The starting design is a 67-residue minibinder that sits with its first strand along a strand of the target, a Tat pathway signal sequence domain protein. All structures here are predicted, and every outcome is computed from them rather than measured.

Target sequence: MRRAAAFLALFTATSPAFAQDAGPLTVELNAAVEGSDGCTLSFLITNGGEADIGKAVFETVLFDTEGQVERLTLFDFGELPAGRPRVRQFTLSDTTCSGLSRLLVNGVTTCEAPIEGACTEGLRLTSRTDIEIIG

Starting design: EIRYMIYLAGYRPGDPFRPDEVFLLRNGVAVPLSEMTDEDLEYLAEHGPPPAREFYRRLLEERRRAR

The predicted pose of the binder on its target:
Amino acid sequence: MRRAAAFLALFTATSPAFAQDAGPLTVELNAAVEGSDGCTLSFLITNGGEADIGKAVFETVLFDTEGQVERLTLFDFGELPAGRPRVRQFTLSDTTCSGLSRLLVNGVTTCEAPIEGACTEGLRLTSRTDIEIIG
Amino acid sequence: EIRYMIYLAGYRPGDPFRPDEVFLLRNGVAVPLSEMTDEDLEYLAEHGPPPAREFYRRLLEERRRAR
Repeated sequence: MRRAAAFLALFTATSPAFAQDAGPLTVELNAAVEGSDGCTLSFLITNGGEADIGKAVFETVLFDTEGQVERLTLFDFGELPAGRPRVRQFTLSDTTCSGLSRLLVNGVTTCEAPIEGACTEGLRLTSRTDIEIIG
Repeated sequence: EIRYMIYLAGYRPGDPFRPDEVFLLRNGVAVPLSEMTDEDLEYLAEHGPPPAREFYRRLLEERRRAR
């Protein structure tokens, strides 16, 4: 008659907490490429929500390198299916990429989705380029 | 899917809307006002800059009545 010492000291291993993308929409300015027709911007858009977005139109303000408003531009990102990243490209005519410093997301003019706030709630903006994206 | 981009040259916040400052690109090709289709005008009336939408809606209605 000796010892059932069940050591049930389960050290919960400290797993690094992984933040799952539960947020609705991530807009990444992935590339800005000079071309003969102007500056081509490539956006990588990830709809992290549960509902498809049928159309997302963003109102943006582009700033030059002196910090002045260069133009207001509406980008139609089109359909953004839930959980599927999309790449959308736009060429800004008569504009150099090096002449732009920032892109301000001023608002969303259209968000066709069955859930209110699908394009705006938890919106994440990031850039891999020298052009900042803010909002 | 038609990909639109719309921009306003020389825009400042609070400026009154001026139709000649709006540029529509349809699939990367500039579309002057005289060449806009009913679909282009419908797009601008629904999805264009908010202060401009009334202008394009009225223009579309006028063109439909004239046909």

The strands pair through backbone hydrogen bonds, binder Ile6 to target Leu74 and binder Leu8 to target Leu72. Along that strand, the binder's Arg3, Met5 and Tyr7 lie against the target's sheet. The binder's first helix adds Tyr43 at target Asp76 and His47 at target Lys55 and Thr110, while its loop residues Tyr11 and Pro49 rest on the two target leucines.

The first variant changes binder Tyr4 to Phe and scores far below the starting design. Tyr4 only grazes target Leu74, Asp76 and Phe90, yet without its hydroxyl the complex cannot be modelled with confidence. The contacts do not explain this.

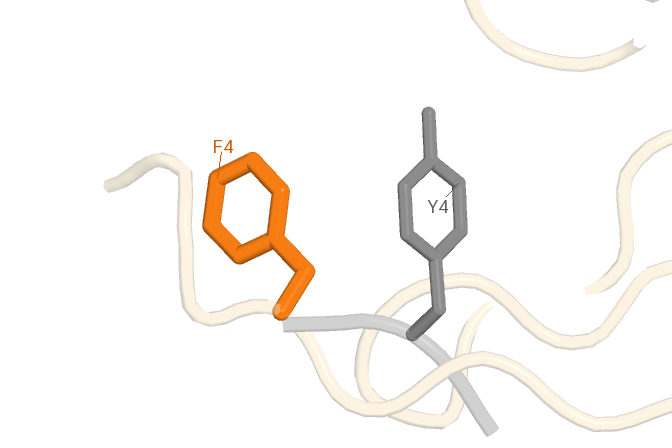
Tyr4 to Phe overlaid on the earlier pose, with the old side chain gray and the new one orange; target residues, blue in the close-ups, are too distant to appear here. The close-ups each come from a single predicted structure, whose polar contacts are dashed; a bond that most other predictions lack is treated as absent in the text.

Changing Met5 to Arg and Leu8 to Val in the binder's strand is expected to hurt badly. No reliable pose emerges. Met5 lies in a largely hydrophobic patch formed by target Thr73, Phe75, Phe90 and Leu92, where a charge would plausibly be unwelcome. Valine also shortens the side chain resting on target Leu72, so either could be responsible.

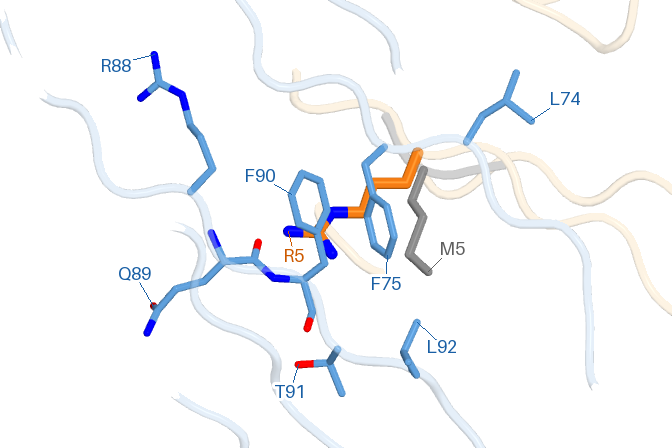
Met5 to Arg overlaid on the earlier pose, near target Phe75, Phe90 and Leu92.

With Tyr4 to Phe and His47 to Leu together, predicted binding is much weaker. The binder's placement is again uncertain. Leucine cannot make the hydrogen bond that His47 offers target Thr110, but the Tyr4 substitution is already damaging alone, so we learn little about position 47.

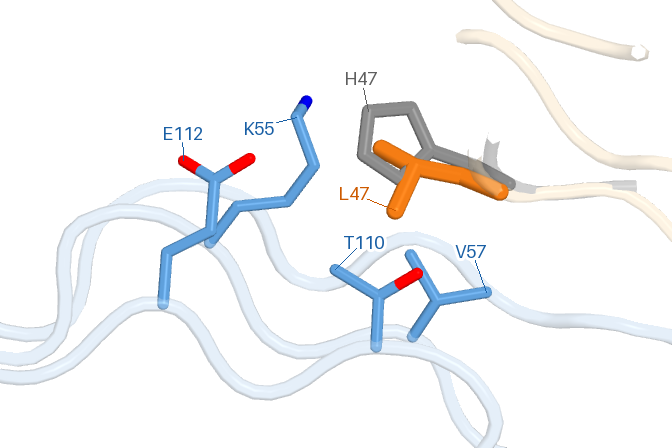
His47 to Leu overlaid on the earlier pose, beside target Lys55, Thr110 and Glu112.

Binder Met5 to Leu, by itself, scores below the starting design. There is no trustworthy pose to inspect. Since leucine is also hydrophobic, I infer that shape matters: methionine's flexible, unbranched chain may fit between target Phe75, Phe90 and Leu92 better than a branched one.

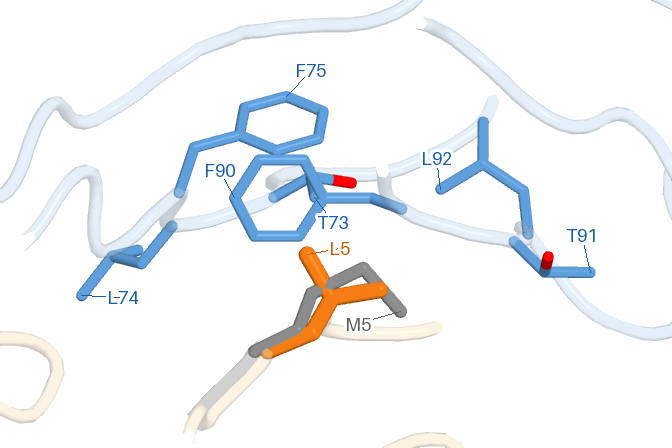
Met5 to Leu, with target Thr73, Phe75, Phe90 and Leu92.

His47 to Tyr, in the binder's first helix, is expected to help. The new ring still lies against target Lys55 and Thr110, but also reaches Glu112, which replaces Thr110 as its hydrogen-bond partner. A longer side chain ending in a hydroxyl seems well suited to that carboxylate. This variant becomes the working design.

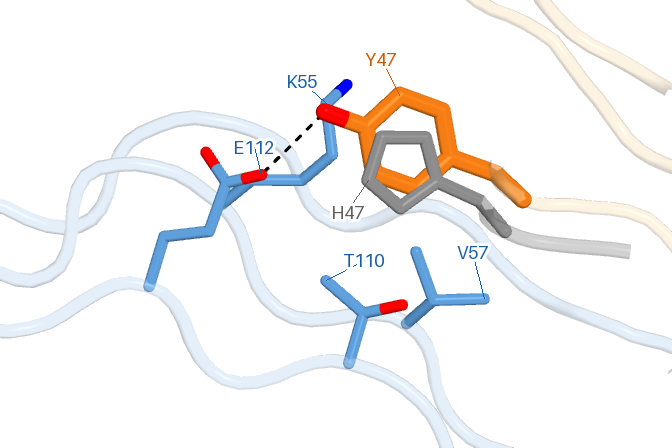
His47 to Tyr, with target Lys55, Val57, Thr110 and Glu112.

Binder Tyr43 to Lys, combined with Pro50 to Arg, scores far below the working design. The prediction settles on no clear pose. Tyr43 both rests on and hydrogen-bonds to target Asp76, and lysine, despite its complementary charge, may be no replacement for the ring. Pro50 has no consistent target contact, though changing it could affect the second helix.

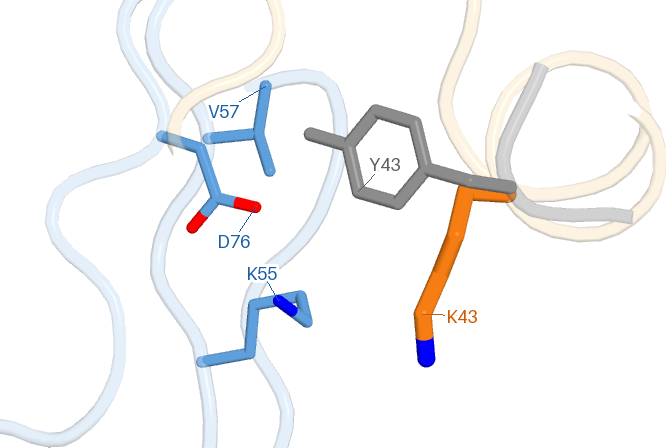
Tyr43 to Lys overlaid on the earlier pose, near target Lys55, Val57 and Asp76.

Predicted binding is stronger with binder Leu8 to Trp. In the working design, Leu8 holds target Leu72 only through the backbone; tryptophan keeps that bond and lays its broad ring against the leucine. This apparently outweighs the packing lost between binder Ile6 and target Leu74, and between binder Tyr47 and target Glu112. Trp8 is carried forward.

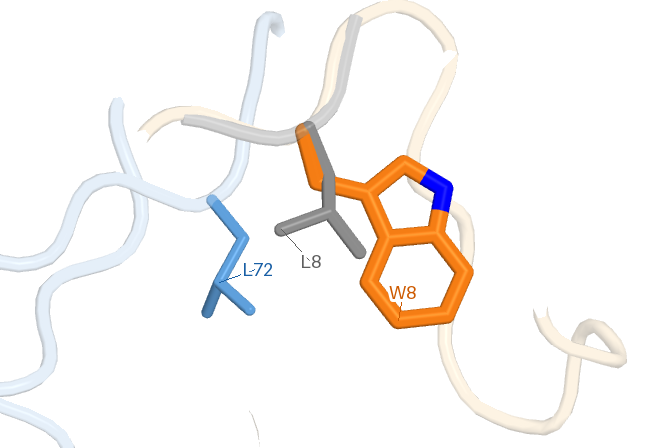
Leu8 to Trp beside target Leu72.

The pair Ile6 to Val and Pro50 to Lys scores above the working design. Binder Val6 keeps the backbone bond to target Leu74, and valine is comfortable in a strand. Binder Pro50 only brushes target Glu59, and Lys50 finds no steady partner. Nothing in the contacts accounts for the gain or assigns it to either substitution, and both are kept.

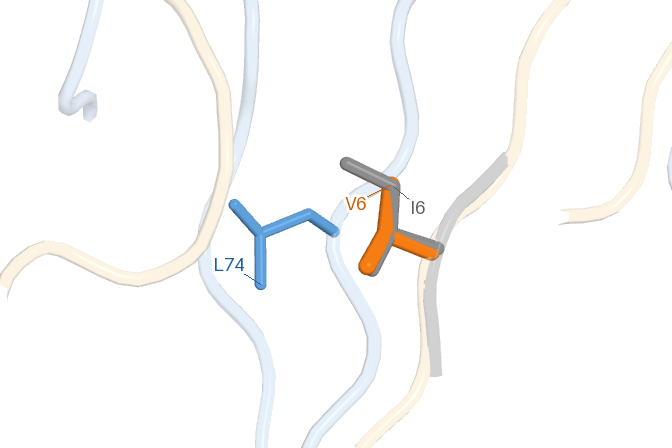
Ile6 to Val beside target Leu74.

Taking binder Tyr47 to Trp makes predicted binding much weaker. The model no longer places the binder confidently. Tryptophan is bulkier and lacks the hydroxyl, so it probably cannot both fit against target Lys55 and Thr110 and bond to Glu112.

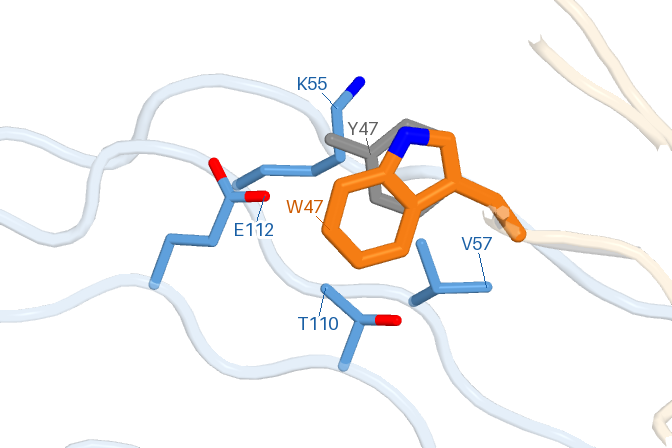
Tyr47 to Trp overlaid on the earlier pose, among target Lys55, Thr110 and Glu112.

Arg3 to Lys, in the binder's strand, is expected to hurt. Arg3 packs against target Arg88 and Phe90 despite sharing the former's positive charge. Lysine keeps the unfavorable charge and loses the packing, suggesting that arginine's flat guanidinium group is what this surface accommodates.

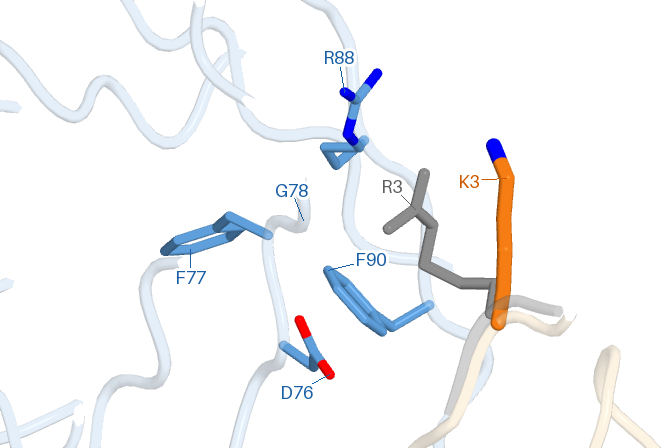
Arg3 to Lys, with target Phe77, Arg88 and Phe90.

In the loop after that strand, Gly10 to Leu with Arg12 to Tyr scores far below the working design. No dependable pose is found. Binder Gly10 is only just in reach of target Glu70, while binder Arg12 hydrogen-bonds to the backbone of target Val69. Losing that bond or the glycine's flexibility could each be the cause.

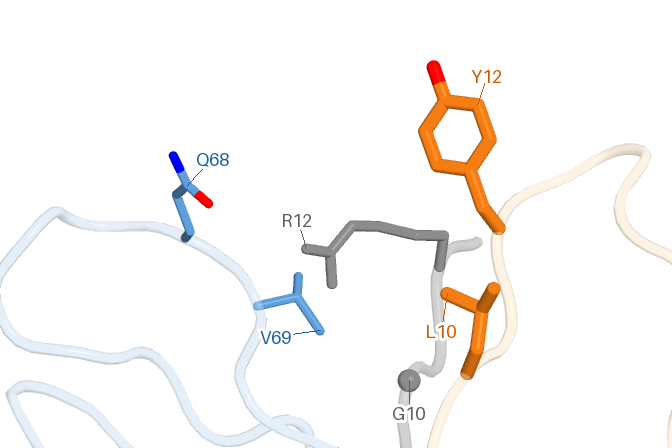
Gly10 to Leu and Arg12 to Tyr overlaid on the earlier pose, near target Gln68 and Val69.

Predicted binding is much weaker when binder Trp8 goes to Phe and Glu46 to Tyr. The contacts give little reason why. Phe8 retains both the backbone bond and the packing with target Leu72. Tyr46 removes a like-charge pairing with target Glu112 without making a lasting contact, and binder Tyr47 regains its packing on that glutamate. The smaller ring at position 8 may matter, but it is not tested alone.

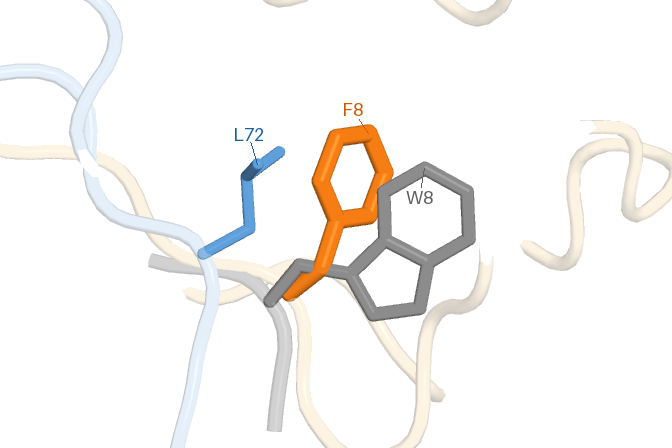
Trp8 to Phe beside target Leu72.

Arg3 to Pro together with Tyr7 to Phe is expected to hurt considerably. Binder Phe7 lies on target Arg71 and Thr73 as the tyrosine does, whereas Pro3 gives up the contacts with target Arg88 and Phe90. Proline also suits strands poorly, making it the likelier culprit, though the pair cannot be separated.

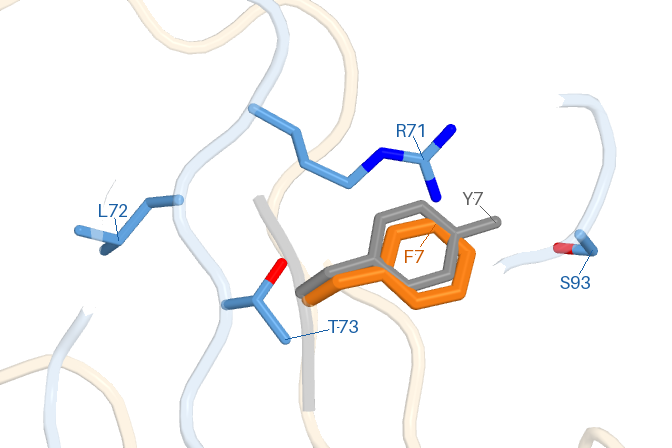
Tyr7 to Phe, with target Arg71, Leu72 and Thr73.

A variant with Tyr7 to Trp and Gly10 to His scores far below the working design. Binder Trp7 keeps target Arg71 and Thr73 and extends to Leu92 and Ser93, and binder His10 gains a backbone hydrogen bond with target Glu70. The added contacts leave the drop unexplained; strain from the larger ring or from replacing glycine is possible.

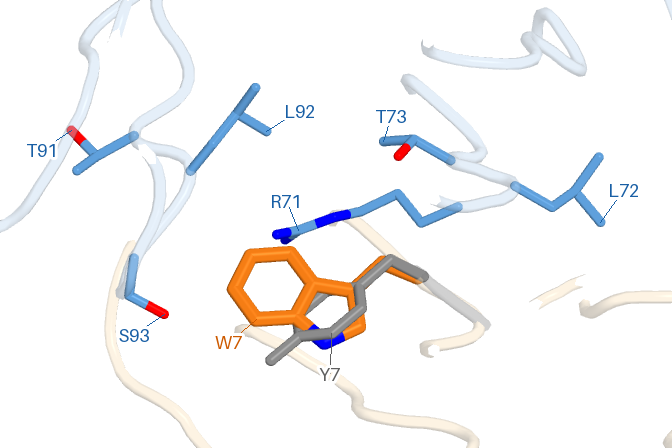
Tyr7 to Trp, with target Arg71, Thr73, Leu92 and Ser93.

With Tyr7 to Thr and Arg53 to His, predicted binding is stronger. Binder Thr7 trades ring packing on target Arg71 and Thr73 for hydrogen bonds to Thr73 and the backbone of Leu72. In the binder's second helix, Arg53 scarcely meets target Thr109, and His53 has no regular contact. The small, strand-friendly threonine is the more plausible source of the gain, though it is not isolated. Both substitutions join the working design.

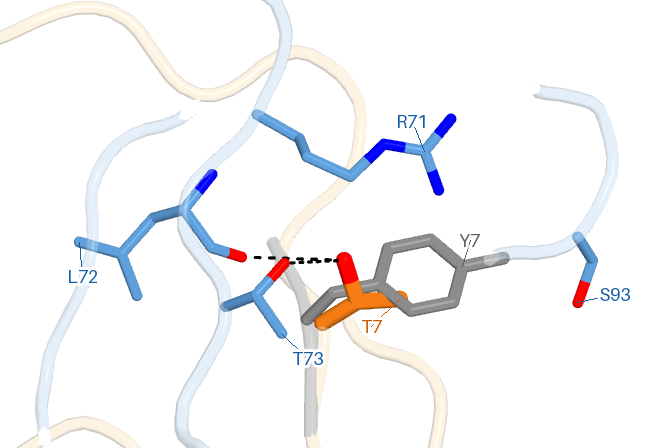
Tyr7 to Thr, with target Arg71, Leu72 and Thr73.

Binder Met5 to Leu, now paired with Ala9 to Tyr, is expected to hurt substantially. Leu5 keeps target Thr73, Phe75 and Phe90 but misses Leu92, and binder Arg3 slips off Phe90. Where Ala9 just touches target Arg71, Tyr9 packs against it and hydrogen-bonds to it and Ser93. Binder Val6 also gains packing on target Leu74, and binder Glu1 leaves the like-charged target Glu79. These gains do not compensate, consistent with leucine's earlier result, although Tyr9 may carry its own cost.

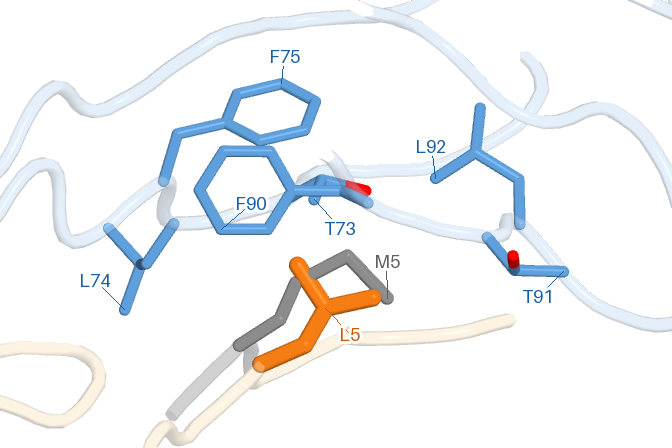
Met5 to Leu, with target Thr73, Phe75, Phe90 and Leu92.

Met5 to Asp with Val6 to Ile scores far below the working design. The pose is unresolved. Isoleucine appears at binder position 6 in earlier, well-placed designs, so suspicion falls on the short, charged aspartate facing the hydrophobic patch at target Phe75 and Phe90.

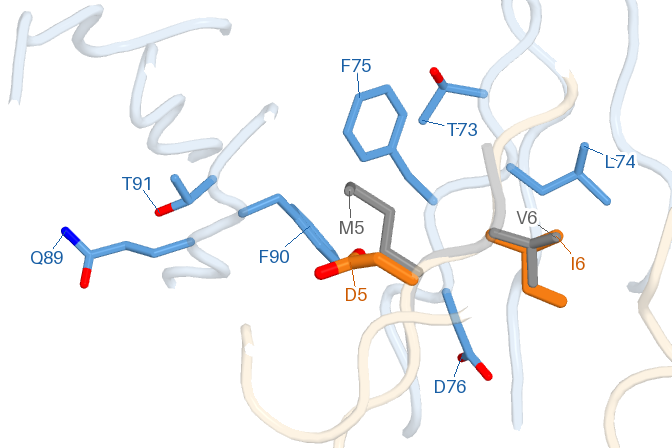
Met5 to Asp and Val6 to Ile overlaid on the earlier pose, near target Leu74, Phe75 and Phe90.

The best design is thus the variant that introduces Thr7 and His53. It carries Ile6 to Val, Tyr7 to Thr, Leu8 to Trp, His47 to Tyr, Pro50 to Lys and Arg53 to His, and it scores far above the start, with a confidently predicted interface.

Final design: EIRYMVTWAGYRPGDPFRPDEVFLLRNGVAVPLSEMTDEDLEYLAEYGPKPAHEFYRRLLEERRRAR

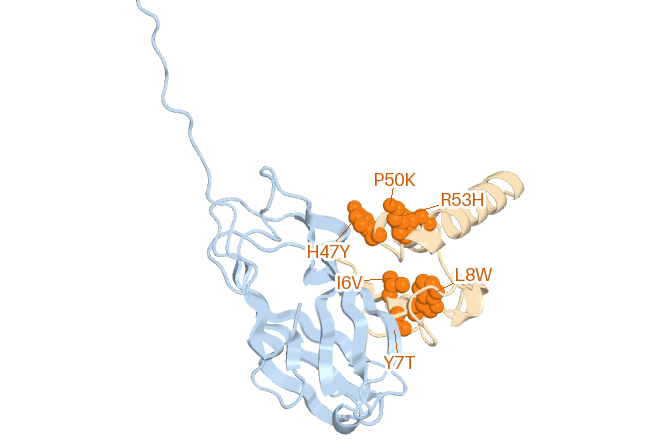
The whole final complex, with the target pale blue, the binder pale orange and the side chains that differ from the start as orange spheres.

For this target, the predictions favor a binder strand paired through its backbone with target Leu72 and Leu74. On that strand they favor methionine at position 5 for the patch around target Phe75, Phe90 and Leu92, arginine at 3 against target Arg88 and Phe90, and tryptophan at 8 over target Leu72. Valine at 6 and a small hydrogen-bonding threonine at 7 fit too, though each arrives with a second substitution. From the helix, the preference is tyrosine at 47, reaching target Glu112, and probably tyrosine at 43 on target Asp76.

The predictions argue against leucine or a charge at binder position 5, lysine or proline at 3, tryptophan at 47, and removing the hydroxyl of Tyr4. More tentatively, they favor leaving Gly10 and Arg12 alone and avoiding extra bulk at 7 and 9, where added contacts do not bring stronger predicted binding.